# Substitutions in a minibinder against a NusG family protein

The starting design is an 88-residue helical minibinder that rests against a transcription termination/antitermination NusG family protein from Enterobacter agglomerans. Every structure and binding outcome here is computed, and none is measured.

Target: MERWYITHCQSKNLMRILKQATMLSSECYLPVETRITRRKDCGGTRFSQKPLFPGYLFIRFDLEVIHPGKFTDINGIYYFLTTGEKLCVINDDIVNALKCVHNLRFEPSGNCVQCTNFSAALISSIQRIYTISGPLERQVELLKLLQSDDFLVRH

Starting design: MEKLEKRLEELMEFAFKPKKARGRDLKELLVMLKIIVYHAKGELSAEEAVKVWEEKMEEFGFYKKGSPALEKAKKIILKFLKELEKEA

A model of the two together, with the target as the first chain:
């Protein structure tokens, strides 16, 4: 069965790492914050994206099909996060809520019916992360979220 | 903060890199990140941060109390935090 997992990887060369991991997996997810700025020189709109959690990449794959070593063999992927001796399995709700909150903040009028499908605590936690300016503080909040019993997949 | 992020990346890659396919425990990583953040904010001294880290590692069972591996890790973390103080 395909599950979400999370890796710590180098911030440099992230697009190459993302491409290589995507070729082996069913999906990769890199959380970003999207900023919309008005260009001073032409009046047009500029979009810029920056990793929400620098150095963290979500990978969806089946452990029975692909050994995790295939991903850590990619130059720049350091390790998977674990709970004890097992890879930390990320609840689909966390990944989907991250996507939903990003869409809410980027397109507030159009697409957040799905945010009502998640617990208010989960949505609130993710929204609060966007208010944090320090990347390490954001990583602390991510790891705290992943440790919650409500959001970890149990056997 | 750019310096802190770079120094942390170096620490995690060099000093605490897991061997082979073994990953890094989420609780262990969280404690490391927390003590670094609190130290950077001035809420913990380097020595206090290492002591808190040690207490949590023993509490969670990642290190055996008094083990050579634990003492080596404490020295690496202390050196890292002291270097950050000089660079700040």

The binder's helix 1 runs from target Pro135 and Leu136 to His8, Ser11 and Tyr78. The following loop forms backbone hydrogen bonds with the target strand carrying Phe80 and Thr82. Binder helix 2 lies along a target helix, from Leu136 to Gln147.

Each variant is made from, and compared with, the reference: the best design so far, initially the starting design.

## Glu13Ala, Ala21Ser, Lys34Tyr

Problem: What follows from Glu13Ala in helix 1, Ala21Ser in the loop and Lys34Tyr in helix 2?

Solution: The variant is predicted to be neutral, and the reference stays. Ala13 packs against target Tyr78 as glutamate does, suggesting that the charge is dispensable. Ser21 makes no lasting contact. Tyr34 only grazes target Val140, where lysine grazes both Val140 and Lys144.

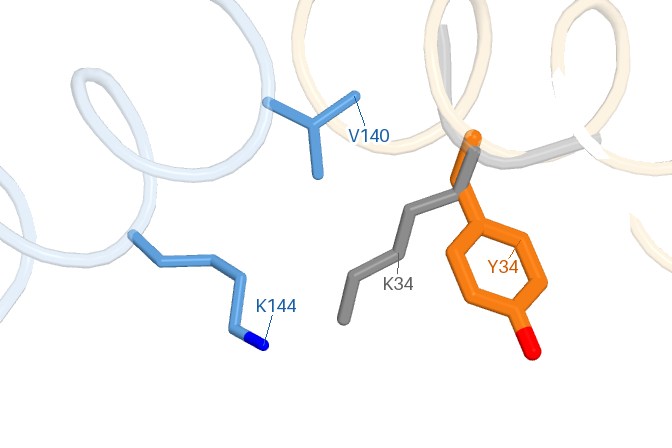
Lys34Tyr beside target Val140 and Lys144, with the old side chain gray, the new one orange and target residues blue. The close-ups each come from a single predicted structure, whose polar contacts are dashed; the discussion ignores those that don't recur across predictions.

## Leu29Ile, Glu58Ile

Problem: How do Leu29Ile in helix 2 and Glu58Ile in helix 3 fare?

Solution: Predicted affinity is about the same, so neither is kept. Ile29 still meets target Leu143 but trades Tyr56 for Tyr79 and Leu81, apparently an even exchange of hydrophobic packing. Position 58 has no steady contact with either side chain.

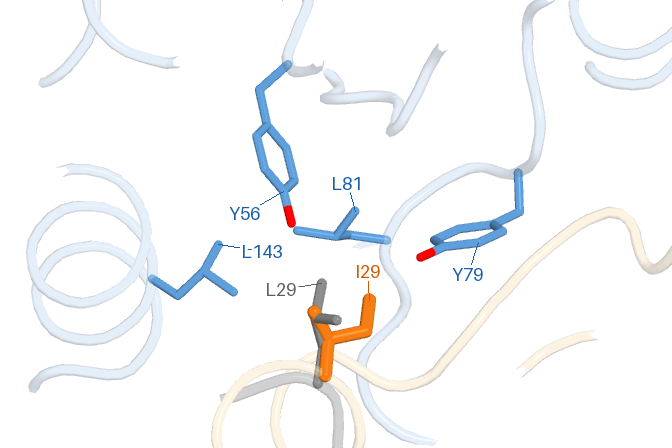
Leu29Ile among target Tyr56, Tyr79, Leu81 and Leu143.

## Glu13Arg, Lys34Arg

Problem: What do the arginines of Glu13Arg and Lys34Arg do?

Solution: They are predicted to weaken binding and are dropped. Arg13 keeps the contact with target Tyr78. Arg34 settles against target Val140 but brings its positive charge close to Lys144, and binder Leu4 loses target Leu136. Repulsion is a plausible cause, though the charge reversal at position 13 may contribute.

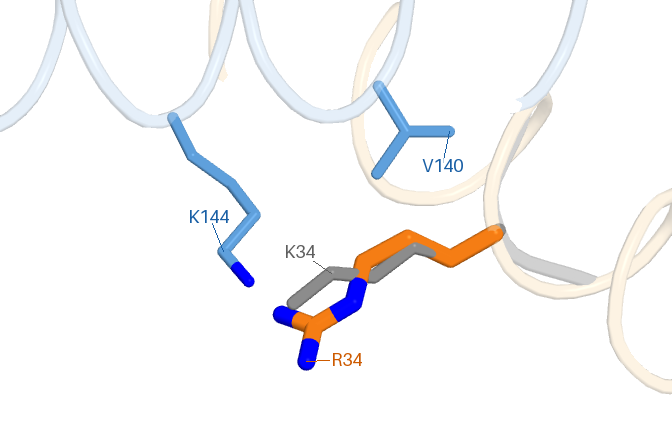
Lys34Arg beside target Val140 and Lys144.

## Leu8Ile, Arg24Ile, Asp25His

Problem: What happens when Leu8Ile in helix 1 accompanies Arg24Ile and Asp25His in the loop?

Solution: Predicted affinity is essentially unchanged, and the reference stands. Ile8 still touches target Leu136. The loop retains its hydrogen bonds to target Phe80, Thr82 and Gly84, probably because most use the binder's backbone. Binder His25 adds target Thr83, and binder Lys20 reaches target Thr72 and Ile77, while binder Lys41 loses its salt bridge to target Glu137.

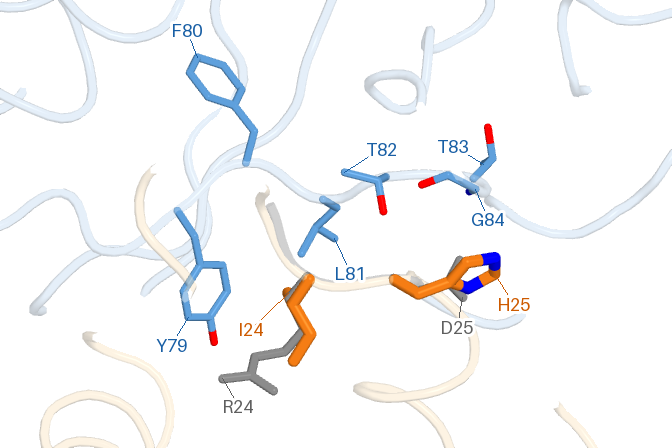
Arg24Ile and Asp25His along target Tyr79 through Gly84.

## Leu4Pro, Ala21Asp, Asp25Leu

Problem: How does the design respond to Leu4Pro in helix 1 with Ala21Asp and Asp25Leu in the loop?

Solution: The predicted loss is large, and the variant is discarded. It cannot be placed reliably on the target, so there are no new contacts to interpret. In the reference, Leu4 touches target Leu136 and Asp25 hydrogen-bonds to the backbone of target Gly84. Proline may disturb the helix and a leucine side chain cannot make that bond, but no single cause is isolated.

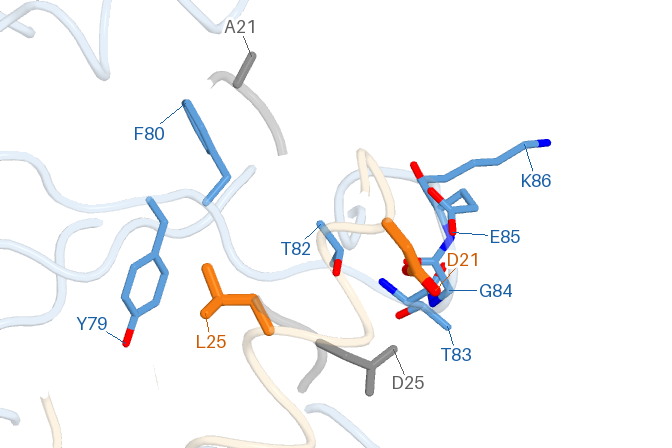
Asp25Leu and Ala21Asp near target Tyr79, Thr82, Gly84 and Glu85, with the variant laid onto the reference's pose.

## Glu5Lys, Leu30Ile

Problem: What is the effect of Glu5Lys in helix 1 with Leu30Ile in helix 2?

Solution: Predicted affinity is far lower, and the reference stays. Leu30 spans target Val140, Leu143 and Lys144, whereas Ile30 meets Leu143 and Gln147. Lys5 shifts from target Pro135 to Pro54. Isoleucine branches closer to the backbone and may fit this helical surface less well, although the charge reversal could also be responsible.

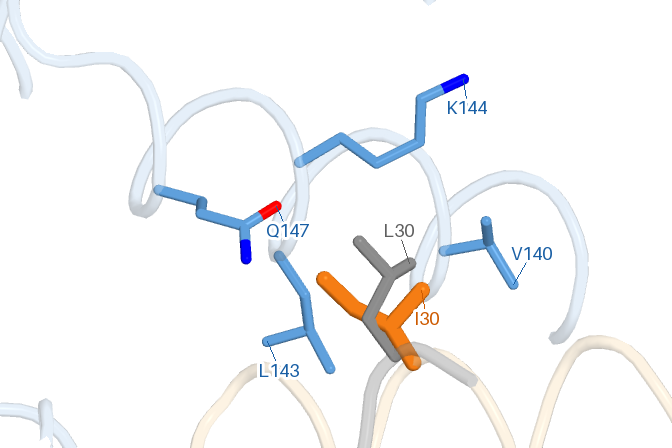
Leu30Ile against target Val140, Leu143, Lys144 and Gln147.

## Glu5Phe, Leu8Tyr, Leu33Phe

Problem: What comes of placing aromatic rings in helices 1 and 2 through Glu5Phe, Leu8Tyr and Leu33Phe?

Solution: The combination is computed to be unfavorable and is not kept. Phe5 spreads over target Pro54, Pro135, Leu136 and Gln139, and Tyr8 stays on target Leu136. Phe33 adds target Tyr56, Leu136 and Val140. Binder Leu29, however, loses target Tyr56 and Leu143 while gaining Leu81, so the rings may displace useful packing nearby.

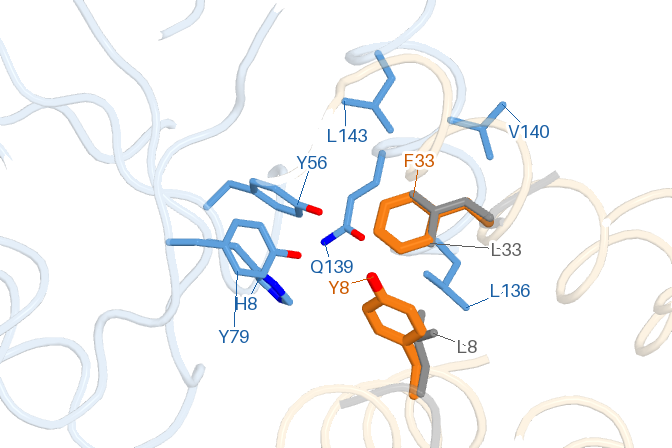
Leu33Phe and Leu8Tyr near target Tyr56, Leu136, Gln139, Val140 and Leu143.

## Arg24Val, Leu29Val

Problem: How do the smaller side chains of Arg24Val and Leu29Val compare with the reference?

Solution: The pair is predicted to strengthen binding, and this variant becomes the reference. Val24 preserves the packing against target Tyr79 and the backbone bonds to Phe80 and Thr82. Val29 keeps target Leu143 and exchanges Tyr56 for Leu81. Binder Phe16 replaces Pro18 against target Tyr79, and binder Lys20 bonds to the backbone of target Thr72. Valines may let this region settle better, but the neutral isoleucine variants make similar contacts, so the explanation is incomplete.

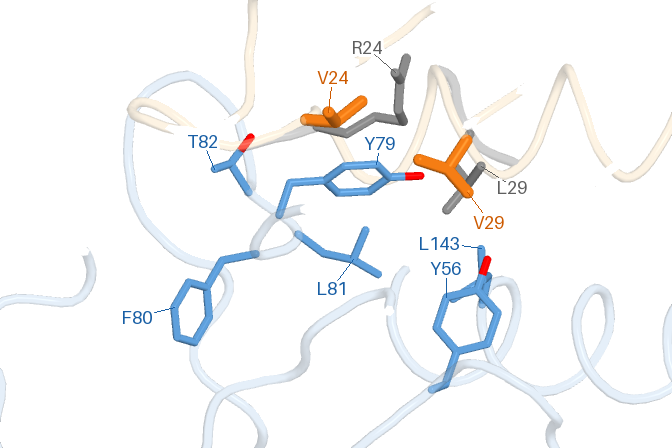
Arg24Val and Leu29Val with target Tyr56, Tyr79 through Thr82, and Leu143.

## Glu13Trp, Gly23Ser, Leu30Val

Problem: With both valines in place, what do Glu13Trp, the loop substitution Gly23Ser, and Leu30Val bring?

Solution: They bring a large predicted loss and are dropped. Trp13 still meets target Tyr78, and Ser23 only brushes the target strand, as glycine does. Val30 retains target Leu143 but loses Val140 and Lys144, suggesting that it is too short. The loop also rearranges, with binder Arg22 replacing Lys20 at target Thr72, so position 30 may not be the whole cause.

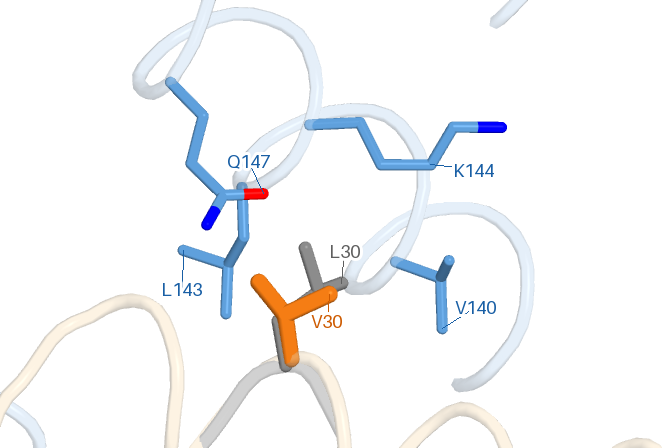
Leu30Val facing target Val140, Leu143, Lys144 and Gln147.

## Lys20Met, Gly23Pro

Problem: How does the loop take Lys20Met and Gly23Pro?

Solution: Predicted affinity is lower, leaving the reference in place. Methionine cannot reproduce the hydrogen bonds from Lys20 to the backbone of target Thr72 and Ile77, and it rests on Tyr79 instead. Pro23 gains target Thr82 and Glu85, but binder Val24 loses its backbone bond to target Phe80, as does binder Asp25 to target Thr82. Proline's rigid ring may pull the loop out of alignment.

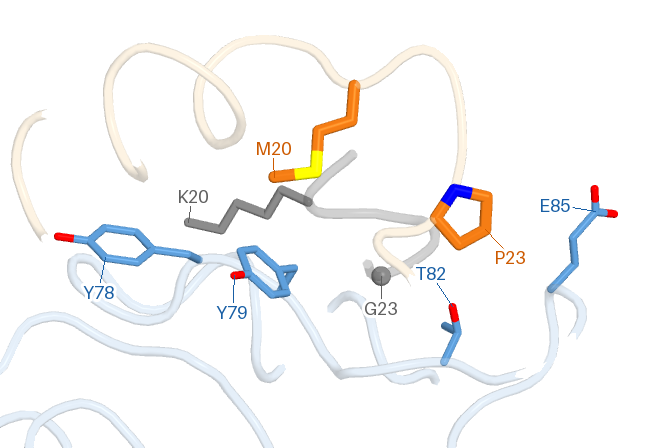
Lys20Met and Gly23Pro near target Tyr78, Tyr79, Thr82 and Glu85, with the old binder laid onto the new pose.

## Phe16Tyr, Leu26Lys

Problem: What results from Phe16Tyr in helix 1 and Leu26Lys at the start of helix 2?

Solution: The variant is predicted to be deleterious and is set aside. Tyr16 keeps the contact with target Tyr79. Lys26 holds the backbone bond to target Thr82 and adds hydrogen bonds to Thr83 and Gln147, but loses Leu143. The new polar contacts may not repay the cost of putting a charge among hydrophobic side chains.

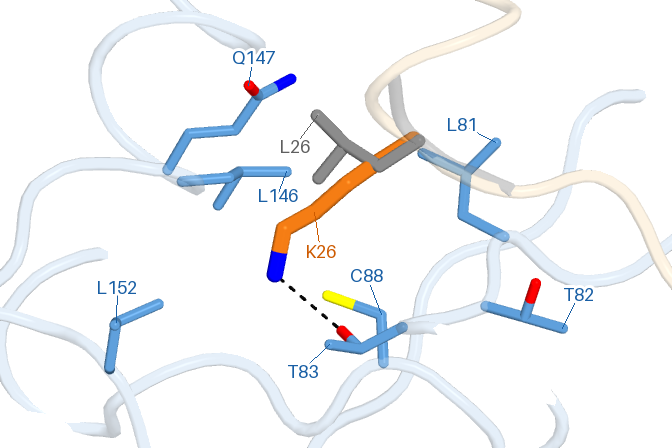
Leu26Lys among target Thr82, Thr83, Cys88, Leu146 and Gln147.

## Gly23Phe, Val37Glu

Problem: How does Gly23Phe in the loop combine with Val37Glu in helix 2?

Solution: The result is a predicted loss, so neither is carried forward. Phe23 gains packing against target Pro68, Phe80, Thr82 and Leu87. Glu37, though, gives up valine's packing against target Leu136 and Glu137 and places a negative charge near the latter. Binder Leu4 and Glu5 also lose target Leu136. Repulsion and lost hydrophobic cover plausibly outweigh anything the ring adds.

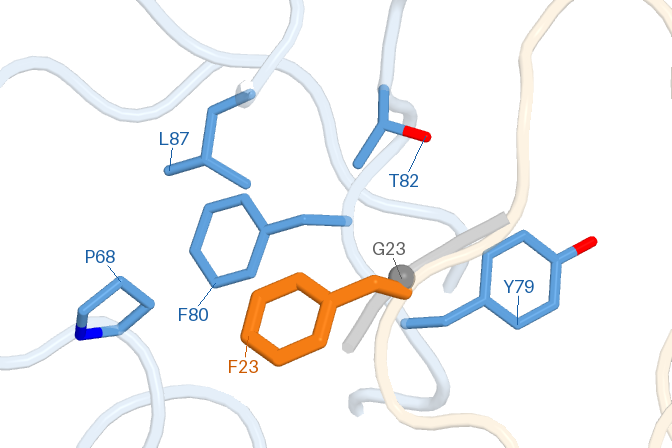
Gly23Phe beside target Pro68, Tyr79, Phe80, Thr82 and Leu87.

## Asp25Asn, Leu30Pro, Lys82Glu

Problem: What happens with Asp25Asn in the loop, Leu30Pro in helix 2 and Lys82Glu in helix 4?

Solution: The set is computed to be strongly unfavorable and is rejected. Pro30 touches only target Leu143 and, lacking a backbone NH, probably distorts helix 2. Consistent with that, binder Val29 loses target Leu81 and binder Leu33 loses target Leu143. Asn25 also drops the bond to target Gly84, while binder position 82 remains without steady contact.

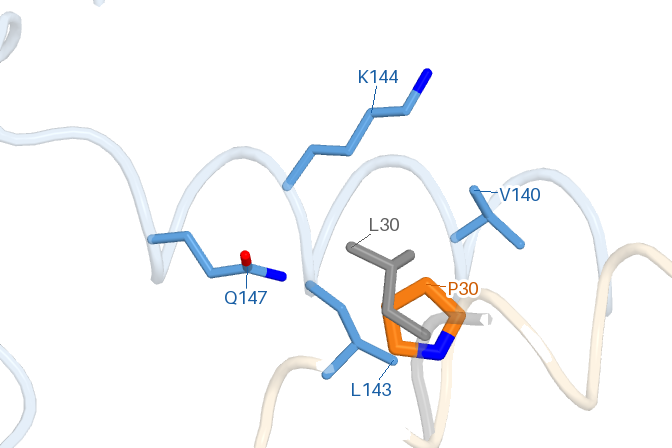
Leu30Pro opposite target Val140, Leu143, Lys144 and Gln147.

## Lys6Glu, Leu26Ile, Lys41His

Problem: What follows from Lys6Glu in helix 1 with Leu26Ile and Lys41His in helix 2?

Solution: Predicted affinity is higher, making this variant the reference. Ile26 keeps target Leu143, Leu146, Gln147 and the backbone bond to Thr82, and adds Leu81. His41 replaces the salt bridge to target Glu137 with a hydrogen bond. Position 6, previously without steady contact, now grazes target Lys12. Fuller hydrophobic packing is a reasonable explanation, but any of the three substitutions could contribute.

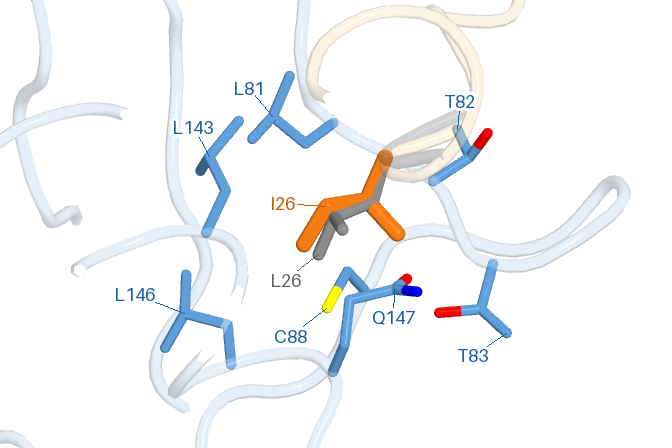
Leu26Ile among target Leu81, Thr82, Leu143, Leu146 and Gln147.

## Glu9Asp, Phe16Arg, Ile26Ala

Problem: How do Glu9Asp and Phe16Arg in helix 1 fare alongside Ile26Ala?

Solution: They are predicted to weaken binding, and the reference holds. The shorter Asp9 keeps its hydrogen bonds to target Ser11 but no longer reaches Tyr78. Arg16 moves from target Tyr79 to Tyr78. Ala26 retains the backbone bond to target Thr82 while losing Leu81, Leu143 and Leu146. Uncovering those leucines probably accounts for part of the loss.

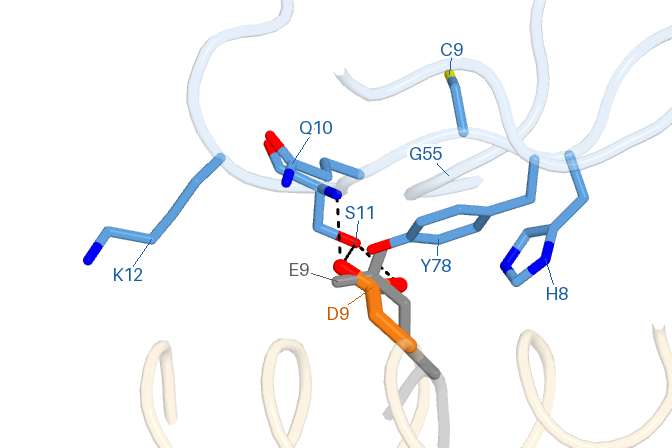
Glu9Asp near target Gln10, Ser11 and Tyr78.

## Val24Phe, Lys27Leu

Problem: What is the effect of Val24Phe in the loop and Lys27Leu in helix 2?

Solution: The pair is predicted to be deleterious and is not kept. Phe24 still meets target Tyr79 and Thr82 but loses the backbone bond to Phe80. Leu27 packs against target Gln147, which lysine only brushes. Binder Leu8, Met12 and Phe16 lose target Leu136, His8 and Tyr79, respectively, suggesting that the bulky ring displaces helix 1.

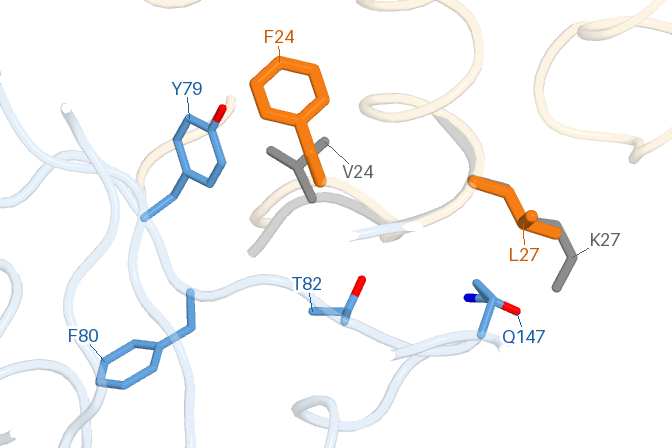
Val24Phe and Lys27Leu with target Tyr79, Phe80, Thr82 and Gln147.

## The final design

The best design carries Lys6Glu, Arg24Val, Leu26Ile, Leu29Val and Lys41His. Its predicted affinity is far higher than the starting design's, and its interface is modelled with confidence.

Final design: MEKLEERLEELMEFAFKPKKARGVDIKEVLVMLKIIVYHAHGELSAEEAVKVWEEKMEEFGFYKKGSPALEKAKKIILKFLKELEKEA

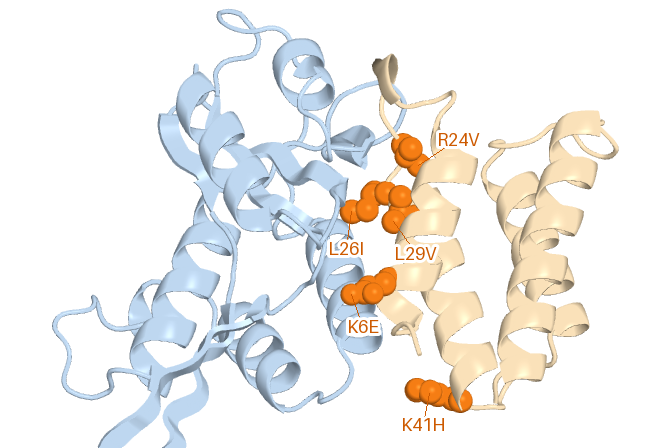
The final complex, with the target pale blue, the binder pale orange and side chains that differ from the start as orange spheres.

## What this target wants from a binder

Because the substitutions come in groups, preferences at single positions are inferences. The predictions favor an aliphatic face on helix 2: Ile26 and Val29 against target Leu81 and Leu143, followed by binder Leu30, Leu33 and Val37 along the target helix. Every variant that replaces Leu30 shows a large predicted loss. Binder position 41 suits a polar partner for target Glu137.

In the loop, the predictions favor intact backbone pairing with target Phe80 and Thr82. On the binder, that goes with glycine at 23, a compact valine at 24 and a hydrogen-bonding aspartate at 25, while Lys20 reaches the target backbone nearby. In helix 1, Leu4 and Leu8 cover target Leu136, Glu9 bonds to target Ser11, and Phe16 rests on target Tyr79.

The predictions disfavor proline in the interface helices or at binder position 23, a charged or very small residue at 26, and like charges close to target Glu137 or Lys144. They also caution against large rings that add contacts of their own while neighboring packing or backbone hydrogen bonds are lost.